# Fitting a nanobody around an exposed leucine

A leucine projects from a loop of the target, a conserved protein from Sulfolobaceae, beside strands bearing hydrophobic and charged side chains. The binder is a nanobody. Every structure and binding outcome here comes from computation rather than experiment.

Target sequence: MSSTEEKVLEKLDYRILEINNISRSADVSCIIITNRPPASEIIEDIKKTVNVLSVFSFLSTIKAKGKVKDFIELANKDYVKFIMLDEVLVKLEELM

Starting nanobody: EVQLVESGGGVVQPGRSLRLSCAASGFTSSRGIYHWVRQAPGKGLEWIGNIIYNGYAFYNPSLKSLVTISRDDSTNTLYLQMNSLRAEDTAIYYCARIDTGYGGGPSREYWGKGTLVTVSS

Predicted starting complex, target first:
Amino acid sequence: MSSTEEKVLEKLDYRILEINNISRSADVSCIIITNRPPASEIIEDIKKTVNVLSVFSFLSTIKAKGKVKDFIELANKDYVKFIMLDEVLVKLEELM
Amino acid sequence: EVQLVESGGGVVQPGRSLRLSCAASGFTSSRGIYHWVRQAPGKGLEWIGNIIYNGYAFYNPSLKSLVTISRDDSTNTLYLQMNSLRAEDTAIYYCARIDTGYGGGPSREYWGKGTLVTVSS
Repeated sequence: MSSTEEKVLEKLDYRILEINNISRSADVSCIIITNRPPASEIIEDIKKTVNVLSVFSFLSTIKAKGKVKDFIELANKDYVKFIMLDEVLVKLEELM
Repeated sequence: EVQLVESGGGVVQPGRSLRLSCAASGFTSSRGIYHWVRQAPGKGLEWIGNIIYNGYAFYNPSLKSLVTISRDDSTNTLYLQMNSLRAEDTAIYYCARIDTGYGGGPSREYWGKGTLVTVSS
């Protein structure tokens, strides 16, 4: 595993990784913590990948939903500090 | 019903340390994300940092070496430790929380009333 891949994994809630191992296409909601209050450019960049539900600009936090694989990809962005799992949006038996 | 109450503010001398507390009550989920934000006189809001459920804290890069955020889930209390205080650290310090778990819908933010810290000789 490269140093870059290790840094991305440190930005992810381990539960996101566990869900990804079950199904990369699982629907989830996540909390994205940014390095600094997100400007409109950052918000629009995130929207290219996942569905933004709430923006808390003064709290450097964005709530979004999408596929678990897409949140893992989003962790590559330099403005992302951490991505936390909020909820799994499908029943677990549907992931089997 | 939900409430965030900051405490620990007051007048302190430059170079001293100060710990602020934020008591959270009335929240039904333990998975909220807590933030510290400050506002100096005549300035906009400045995000200090936040802390998530597992105790990981994330900081405004410009303040990272000056502050430490921690939480105690047994007492539902958030802390902000500030070291080597300077006059420019004079501000109202706010605690805020973002709830999670709304079934994939939008979340709400909650703010306390703030606590004043004055750094003055």

Numbering is sequential along each chain, without an antibody scheme. Initially, binder H35, W47, A96, I98 and W111 surround that leucine, target L59. Each step mutates the incumbent, the best design so far.

## CDR3 and the neighbouring loops

Problem 1. Indicate whether I33V/G101E raises, lowers or preserves predicted binding.

Solution. It lowers it. Binder V33 still reaches target M84 but loses target I31. Binder E101 gives up glycine's backbone hydrogen bond to target D86 and sits near acidic side chains. Either change could be responsible.

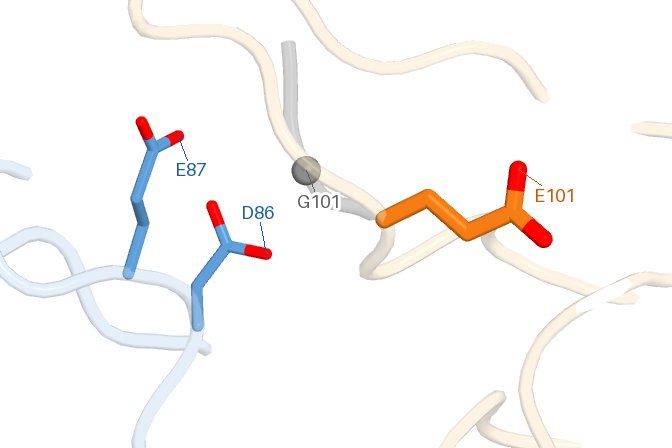
G101E near target D86 and E87, with the old side chain gray, the new one orange and target residues blue. Here and below, any dashes link polar atoms that lie close in one sampled model; the discussion ignores those that don't recur across predictions.

Problem 2. What consequence does Y53F/A96S/G101E have for binding?

Solution. Predicted binding weakens. Without the hydroxyl, binder F53 loses the hydrogen bond to target D13, and G101E again removes the bond to target D86. Binder S96 still meets target L59.

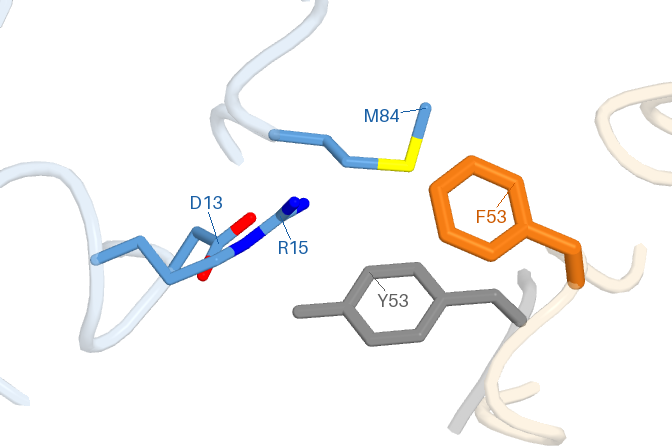
Y53F with target D13, R15 and M84.

Problem 3. Would I98F/G105M be a gain or a loss?

Solution. A predicted loss. Binder F98 trades target L59 for I31, and binder A96 also leaves the leucine. Binder M105 forfeits a backbone hydrogen bond to target K63.

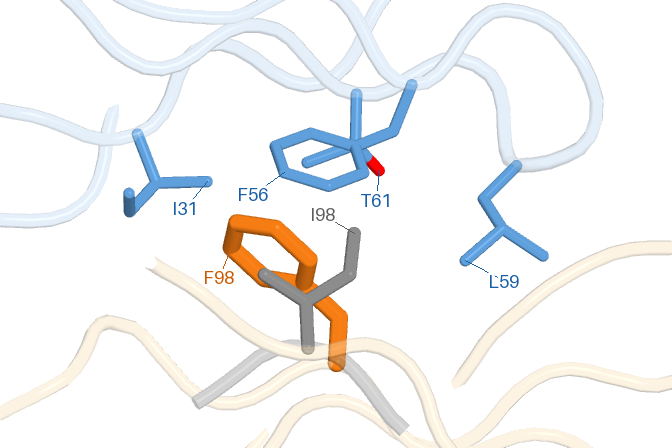
I98F among target I31, F56, L59 and T61.

Problem 4. Does Y56R/S107A raise, lower or preserve modelled binding?

Solution. It raises it, and this design becomes the incumbent. Binder R56 lies against target F82, which tyrosine only grazed. Binder A107 keeps its backbone bond to target S54 and replaces a hydrogen bond to target K63 with packing against target F56 and K63. Better packing at either site may explain the gain.

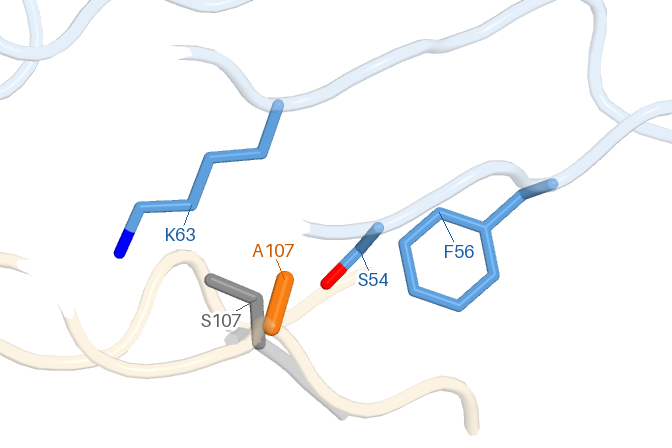
S107A beside target S54, F56 and K63.

## CDR2 and its surroundings

Problem 5. What does H35W/N50L/Y102L do to binding?

Solution. Computed binding becomes weaker. Binder W35 touches target L59 without histidine's hydrogen bond to its backbone. Binder L50 reaches target I33, but binder F58 loses that contact and binder W47 leaves target S60, suggesting crowding.

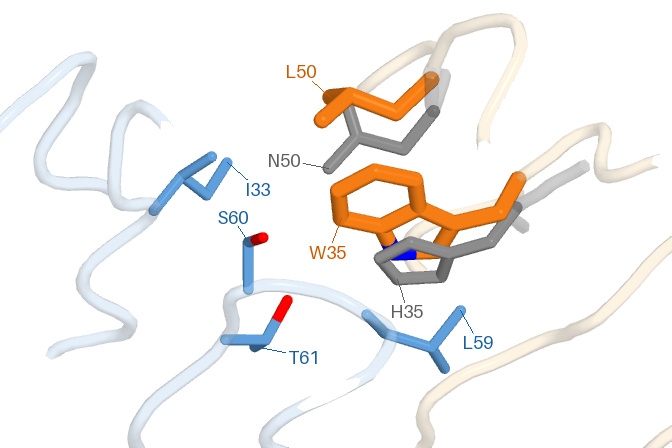
H35W/N50L with target I33, L59, S60 and T61.

Problem 6. Is Y53E/G101H a gain or a loss?

Solution. A modelled loss. Binder E53 forms a salt bridge with target R15 but surrenders the ring's packing against target R15 and M84. Binder H101 adds little, while binder T100 and A107 lose contacts with target K63.

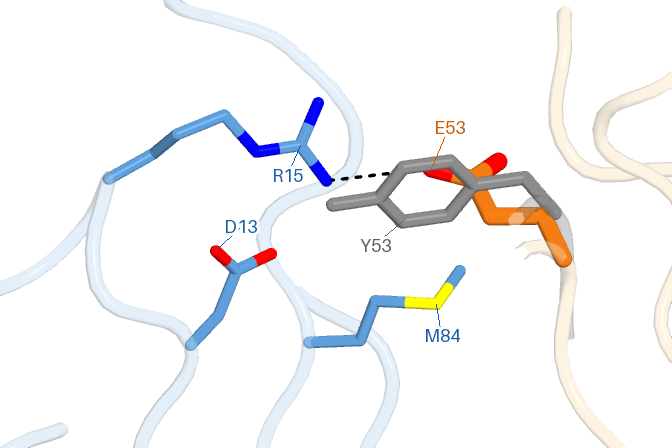
Y53E near target D13, R15 and M84.

Problem 7. Indicate whether R56Q/Y59A raises, lowers or preserves expected binding.

Solution. It lowers it. Binder Q56 only brushes target F82, and binder A59 loses a marginal contact with target K81. Reduced packing at target F82 is a plausible cause, though not isolated.

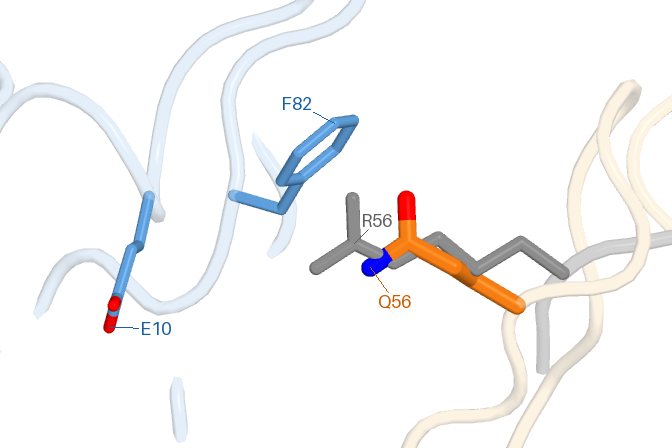
R56Q with target E10 and F82.

Problem 8. What consequence does H35T/I52L/Y53E have?

Solution. Predicted binding is about unchanged, so the incumbent stays. Binder L52 extends its packing from target M84 to I33 and F82. That may offset binder T35 losing the hydrogen bond to target L59 and binder E53 scarcely reaching target R15.

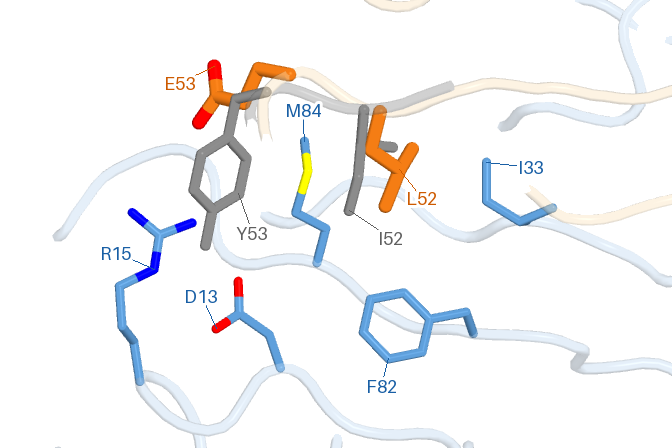
I52L/Y53E with target R15, I33, F82 and M84.

Problem 9. Would Y53V/G104L/R108I be a gain or a loss?

Solution. A large predicted loss. Binder V53 makes no lasting contact, and binder A107 loses its hold on target S54 and K63. Binder L104 does reach target K65 and L89, but replacing glycine may distort CDR3.

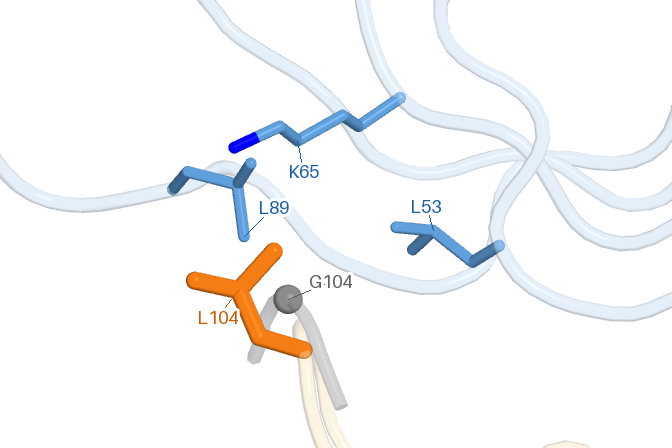
G104L near target L53, K65 and L89.

## The hydrophobic face of the strands

Problem 10. Does I33F/G103L raise, lower or preserve computed binding?

Solution. It roughly preserves it, and the incumbent stays. Binder F33 adds contact with target T61, and binder L103 keeps the backbone bond to target E87. Elsewhere, binder G104 gains a hydrogen bond to target E87 while binder Y53 loses its bond to target R15.

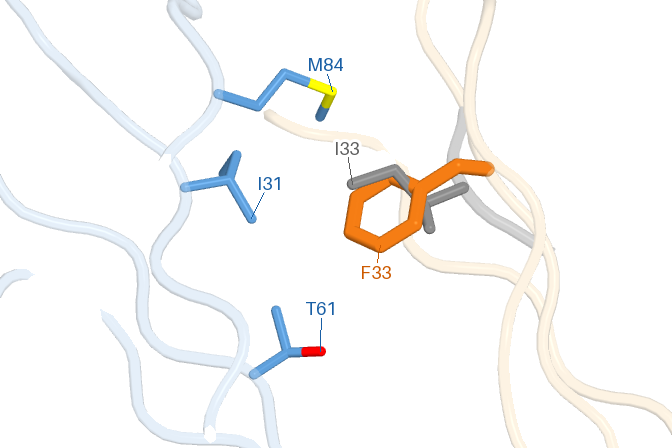
I33F among target I31, T61 and M84.

Problem 11. How does F58N/I98L/G101E affect binding?

Solution. Modelled binding becomes much weaker. Binder N58 loses target F82, and binder L98 and A96 both leave target L59, suggesting that isoleucine's shape matters. Binder E101 gains a backbone bond to target K63, but binder T100 loses its own.

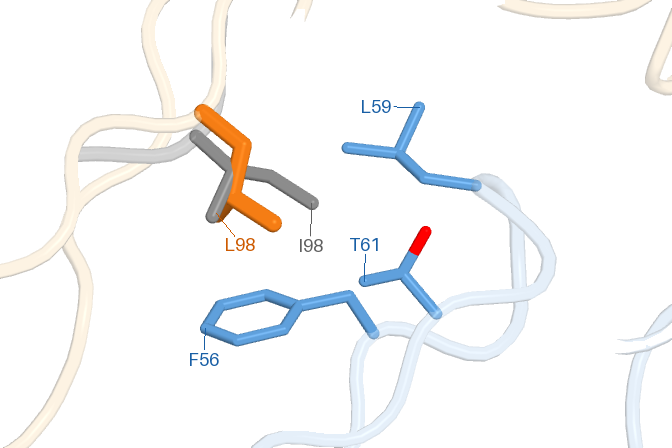
I98L with target F56, L59 and T61.

Problem 12. Is I33T/F58G/A96R a gain or a loss?

Solution. A large computed loss. The nanobody cannot be placed reliably, so its new contacts are unknown. Plausibly, I33T and F58G strip away hydrophobic packing, while A96R forces a bulky charge against target L59.

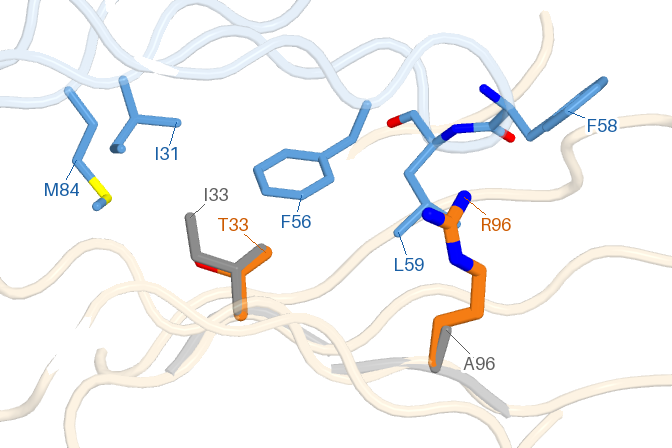
A96R and I33T laid onto the incumbent's pose, with target I31, F56, F58, L59 and M84.

Problem 13. Indicate whether I52Y/P106R raises, lowers or preserves predicted binding.

Solution. It lowers it sharply. Binder Y52 and R106 gain hydrogen bonds to the backbones of target L85 and L53, respectively. However, binder I33 and Y53 leave target M84, and the latter loses its bond to target R15. Removing proline may also loosen CDR3.

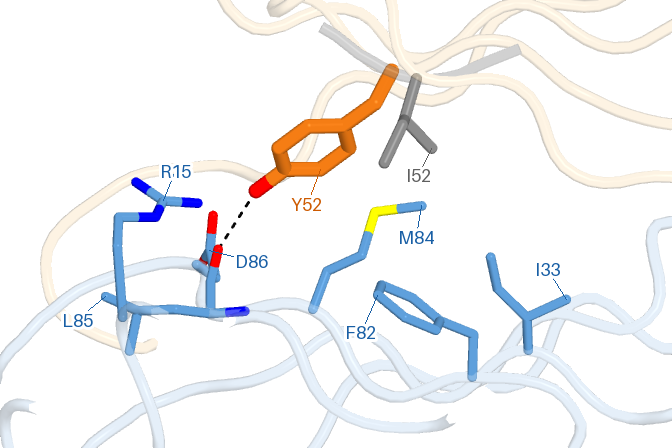
I52Y near target R15, F82, M84 and L85.

## The charged edge and the adjoining core

Problem 14. What consequence does H35F/T100R have?

Solution. Expected binding becomes much weaker. Binder R100 forms a salt bridge with target D86 but loses packing against target I31 and the backbone bond to target K63. Binder F35 cannot supply histidine's hydrogen bond to target L59, although step 8 tolerates that loss.

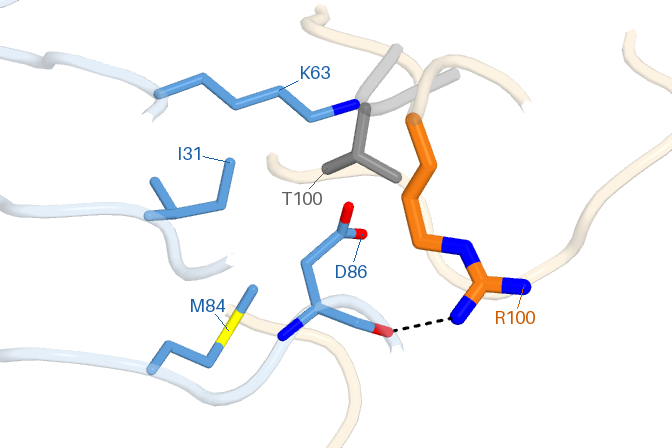
T100R with target I31, K63, M84 and D86.

Problem 15. Would F58Y/Y59Q/T100M be a gain or a loss?

Solution. A predicted loss. Binder Y58 keeps the ring's contacts, and binder Q59 loses only a faint one. Binder M100 drops threonine's hydrogen bonds to target K63 and D86, making it the likeliest cause.

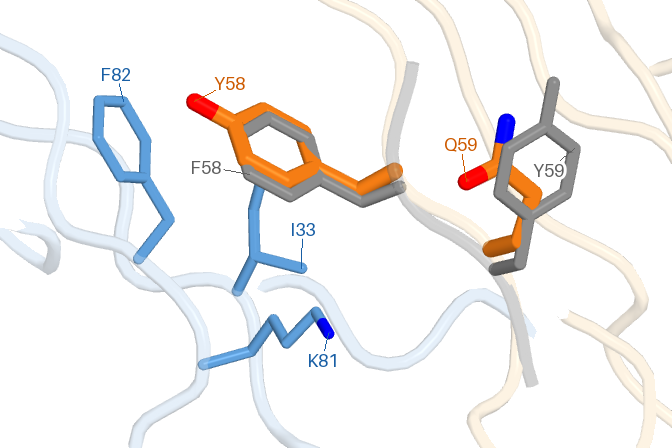
F58Y/Y59Q beside target I33, K81 and F82.

Problem 16. Does I52F/R56K/Y102P raise, lower or preserve modelled binding?

Solution. It raises it, giving a new incumbent. Binder F52 spans target I31, I33, F82 and M84, where isoleucine reached only the methionine, though neighbouring binder residues give up some packing. Binder K56 stays against target F82, and binder P102 gains a backbone bond to target K63. The ring seems well suited to this nonpolar patch, but its share of the gain is not isolated.

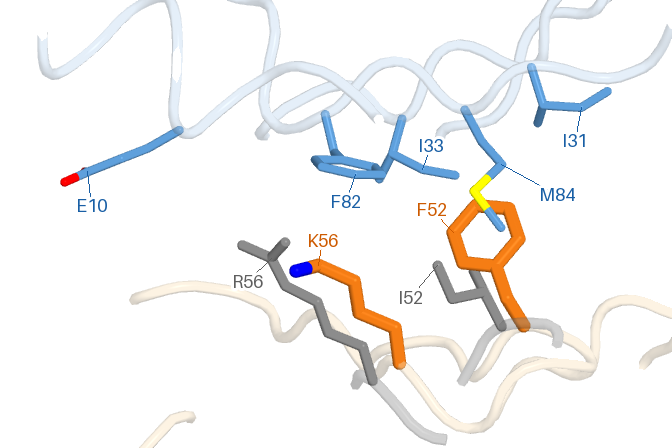
I52F/R56K with target I31, I33, F82 and M84.

Problem 17. What does N54L/T100D/R108Y do to binding?

Solution. Predicted binding weakens greatly. Binder D100 forms a salt bridge with target K63 but loses threonine's contacts and sits close to target D86, which probably repels it. Binder L54 and Y108 hardly engage the target.

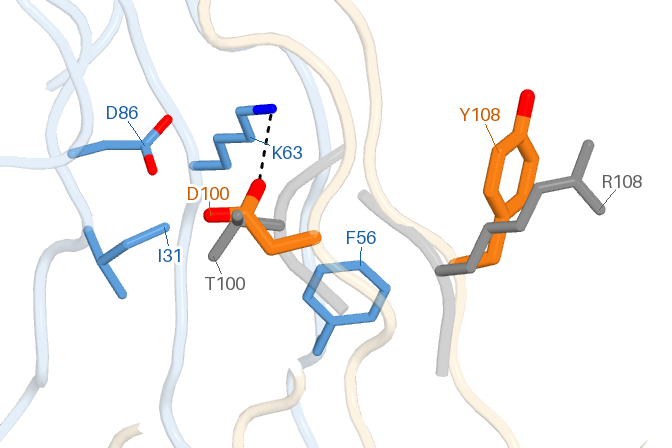
T100D/R108Y with target I31, F56, K63 and D86.

Problem 18. Is Y53R/I98P a gain or a loss?

Solution. A large modelled loss. Binder R53 finds no stable partner, and binder P98 loses target T61. The nanobody shifts, breaking the hydrogen bonds from binder H35 and W47 to target L59, perhaps because proline reshapes the base of CDR3.

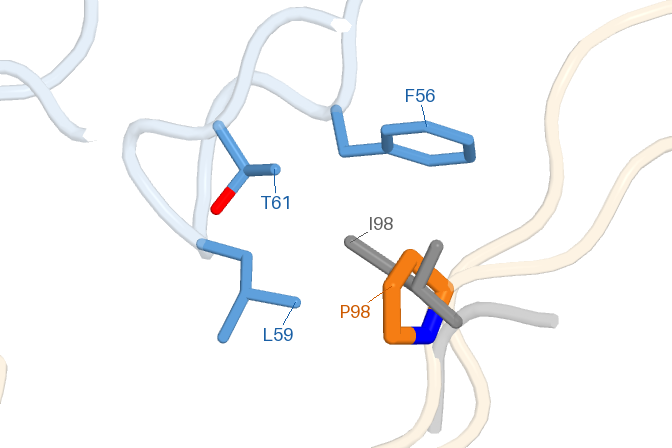
I98P beside target F56, L59 and T61.

## The whole interface

The best design carries forward steps 4 and 16, amounting to I52F/Y56K/Y102P/S107A. It is predicted to bind far better than the start, with moderate confidence in the modelled interface.

Final nanobody: EVQLVESGGGVVQPGRSLRLSCAASGFTSSRGIYHWVRQAPGKGLEWIGNIFYNGKAFYNPSLKSLVTISRDDSTNTLYLQMNSLRAEDTAIYYCARIDTGPGGGPAREYWGKGTLVTVSS

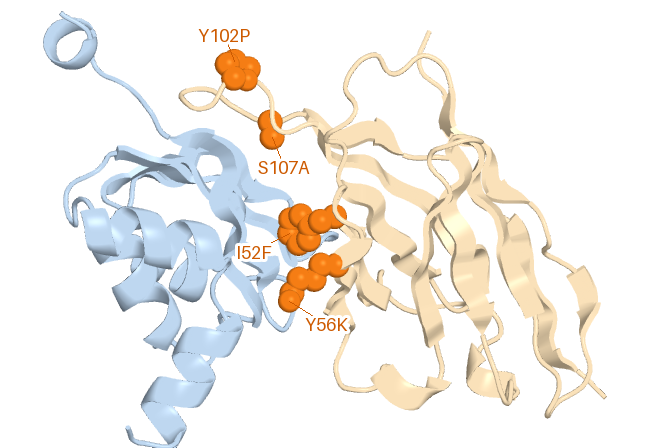
The final complex, with the target pale blue, the binder pale orange and side chains that differ from the start as orange spheres.

Because every step combines mutations, the preferences at individual positions are inferences. The predictions favor enclosing target L59 with binder H35, W47, a small A96, I98 and W111. On the hydrophobic face, they favor phenylalanine at binder position 52, with an aromatic ring at 58 and lysine or arginine at 56 against target F82.

Along the binder's CDR3, they favor threonine at 100, which combines packing with hydrogen bonding, proline at 102 and alanine at 107, while the backbone bonds to target S54, K63 and E87. They disfavor replacing binder I98 or T100, enlarging binder glycines 101, 104 or 105, and gaining a salt bridge at the expense of existing packing.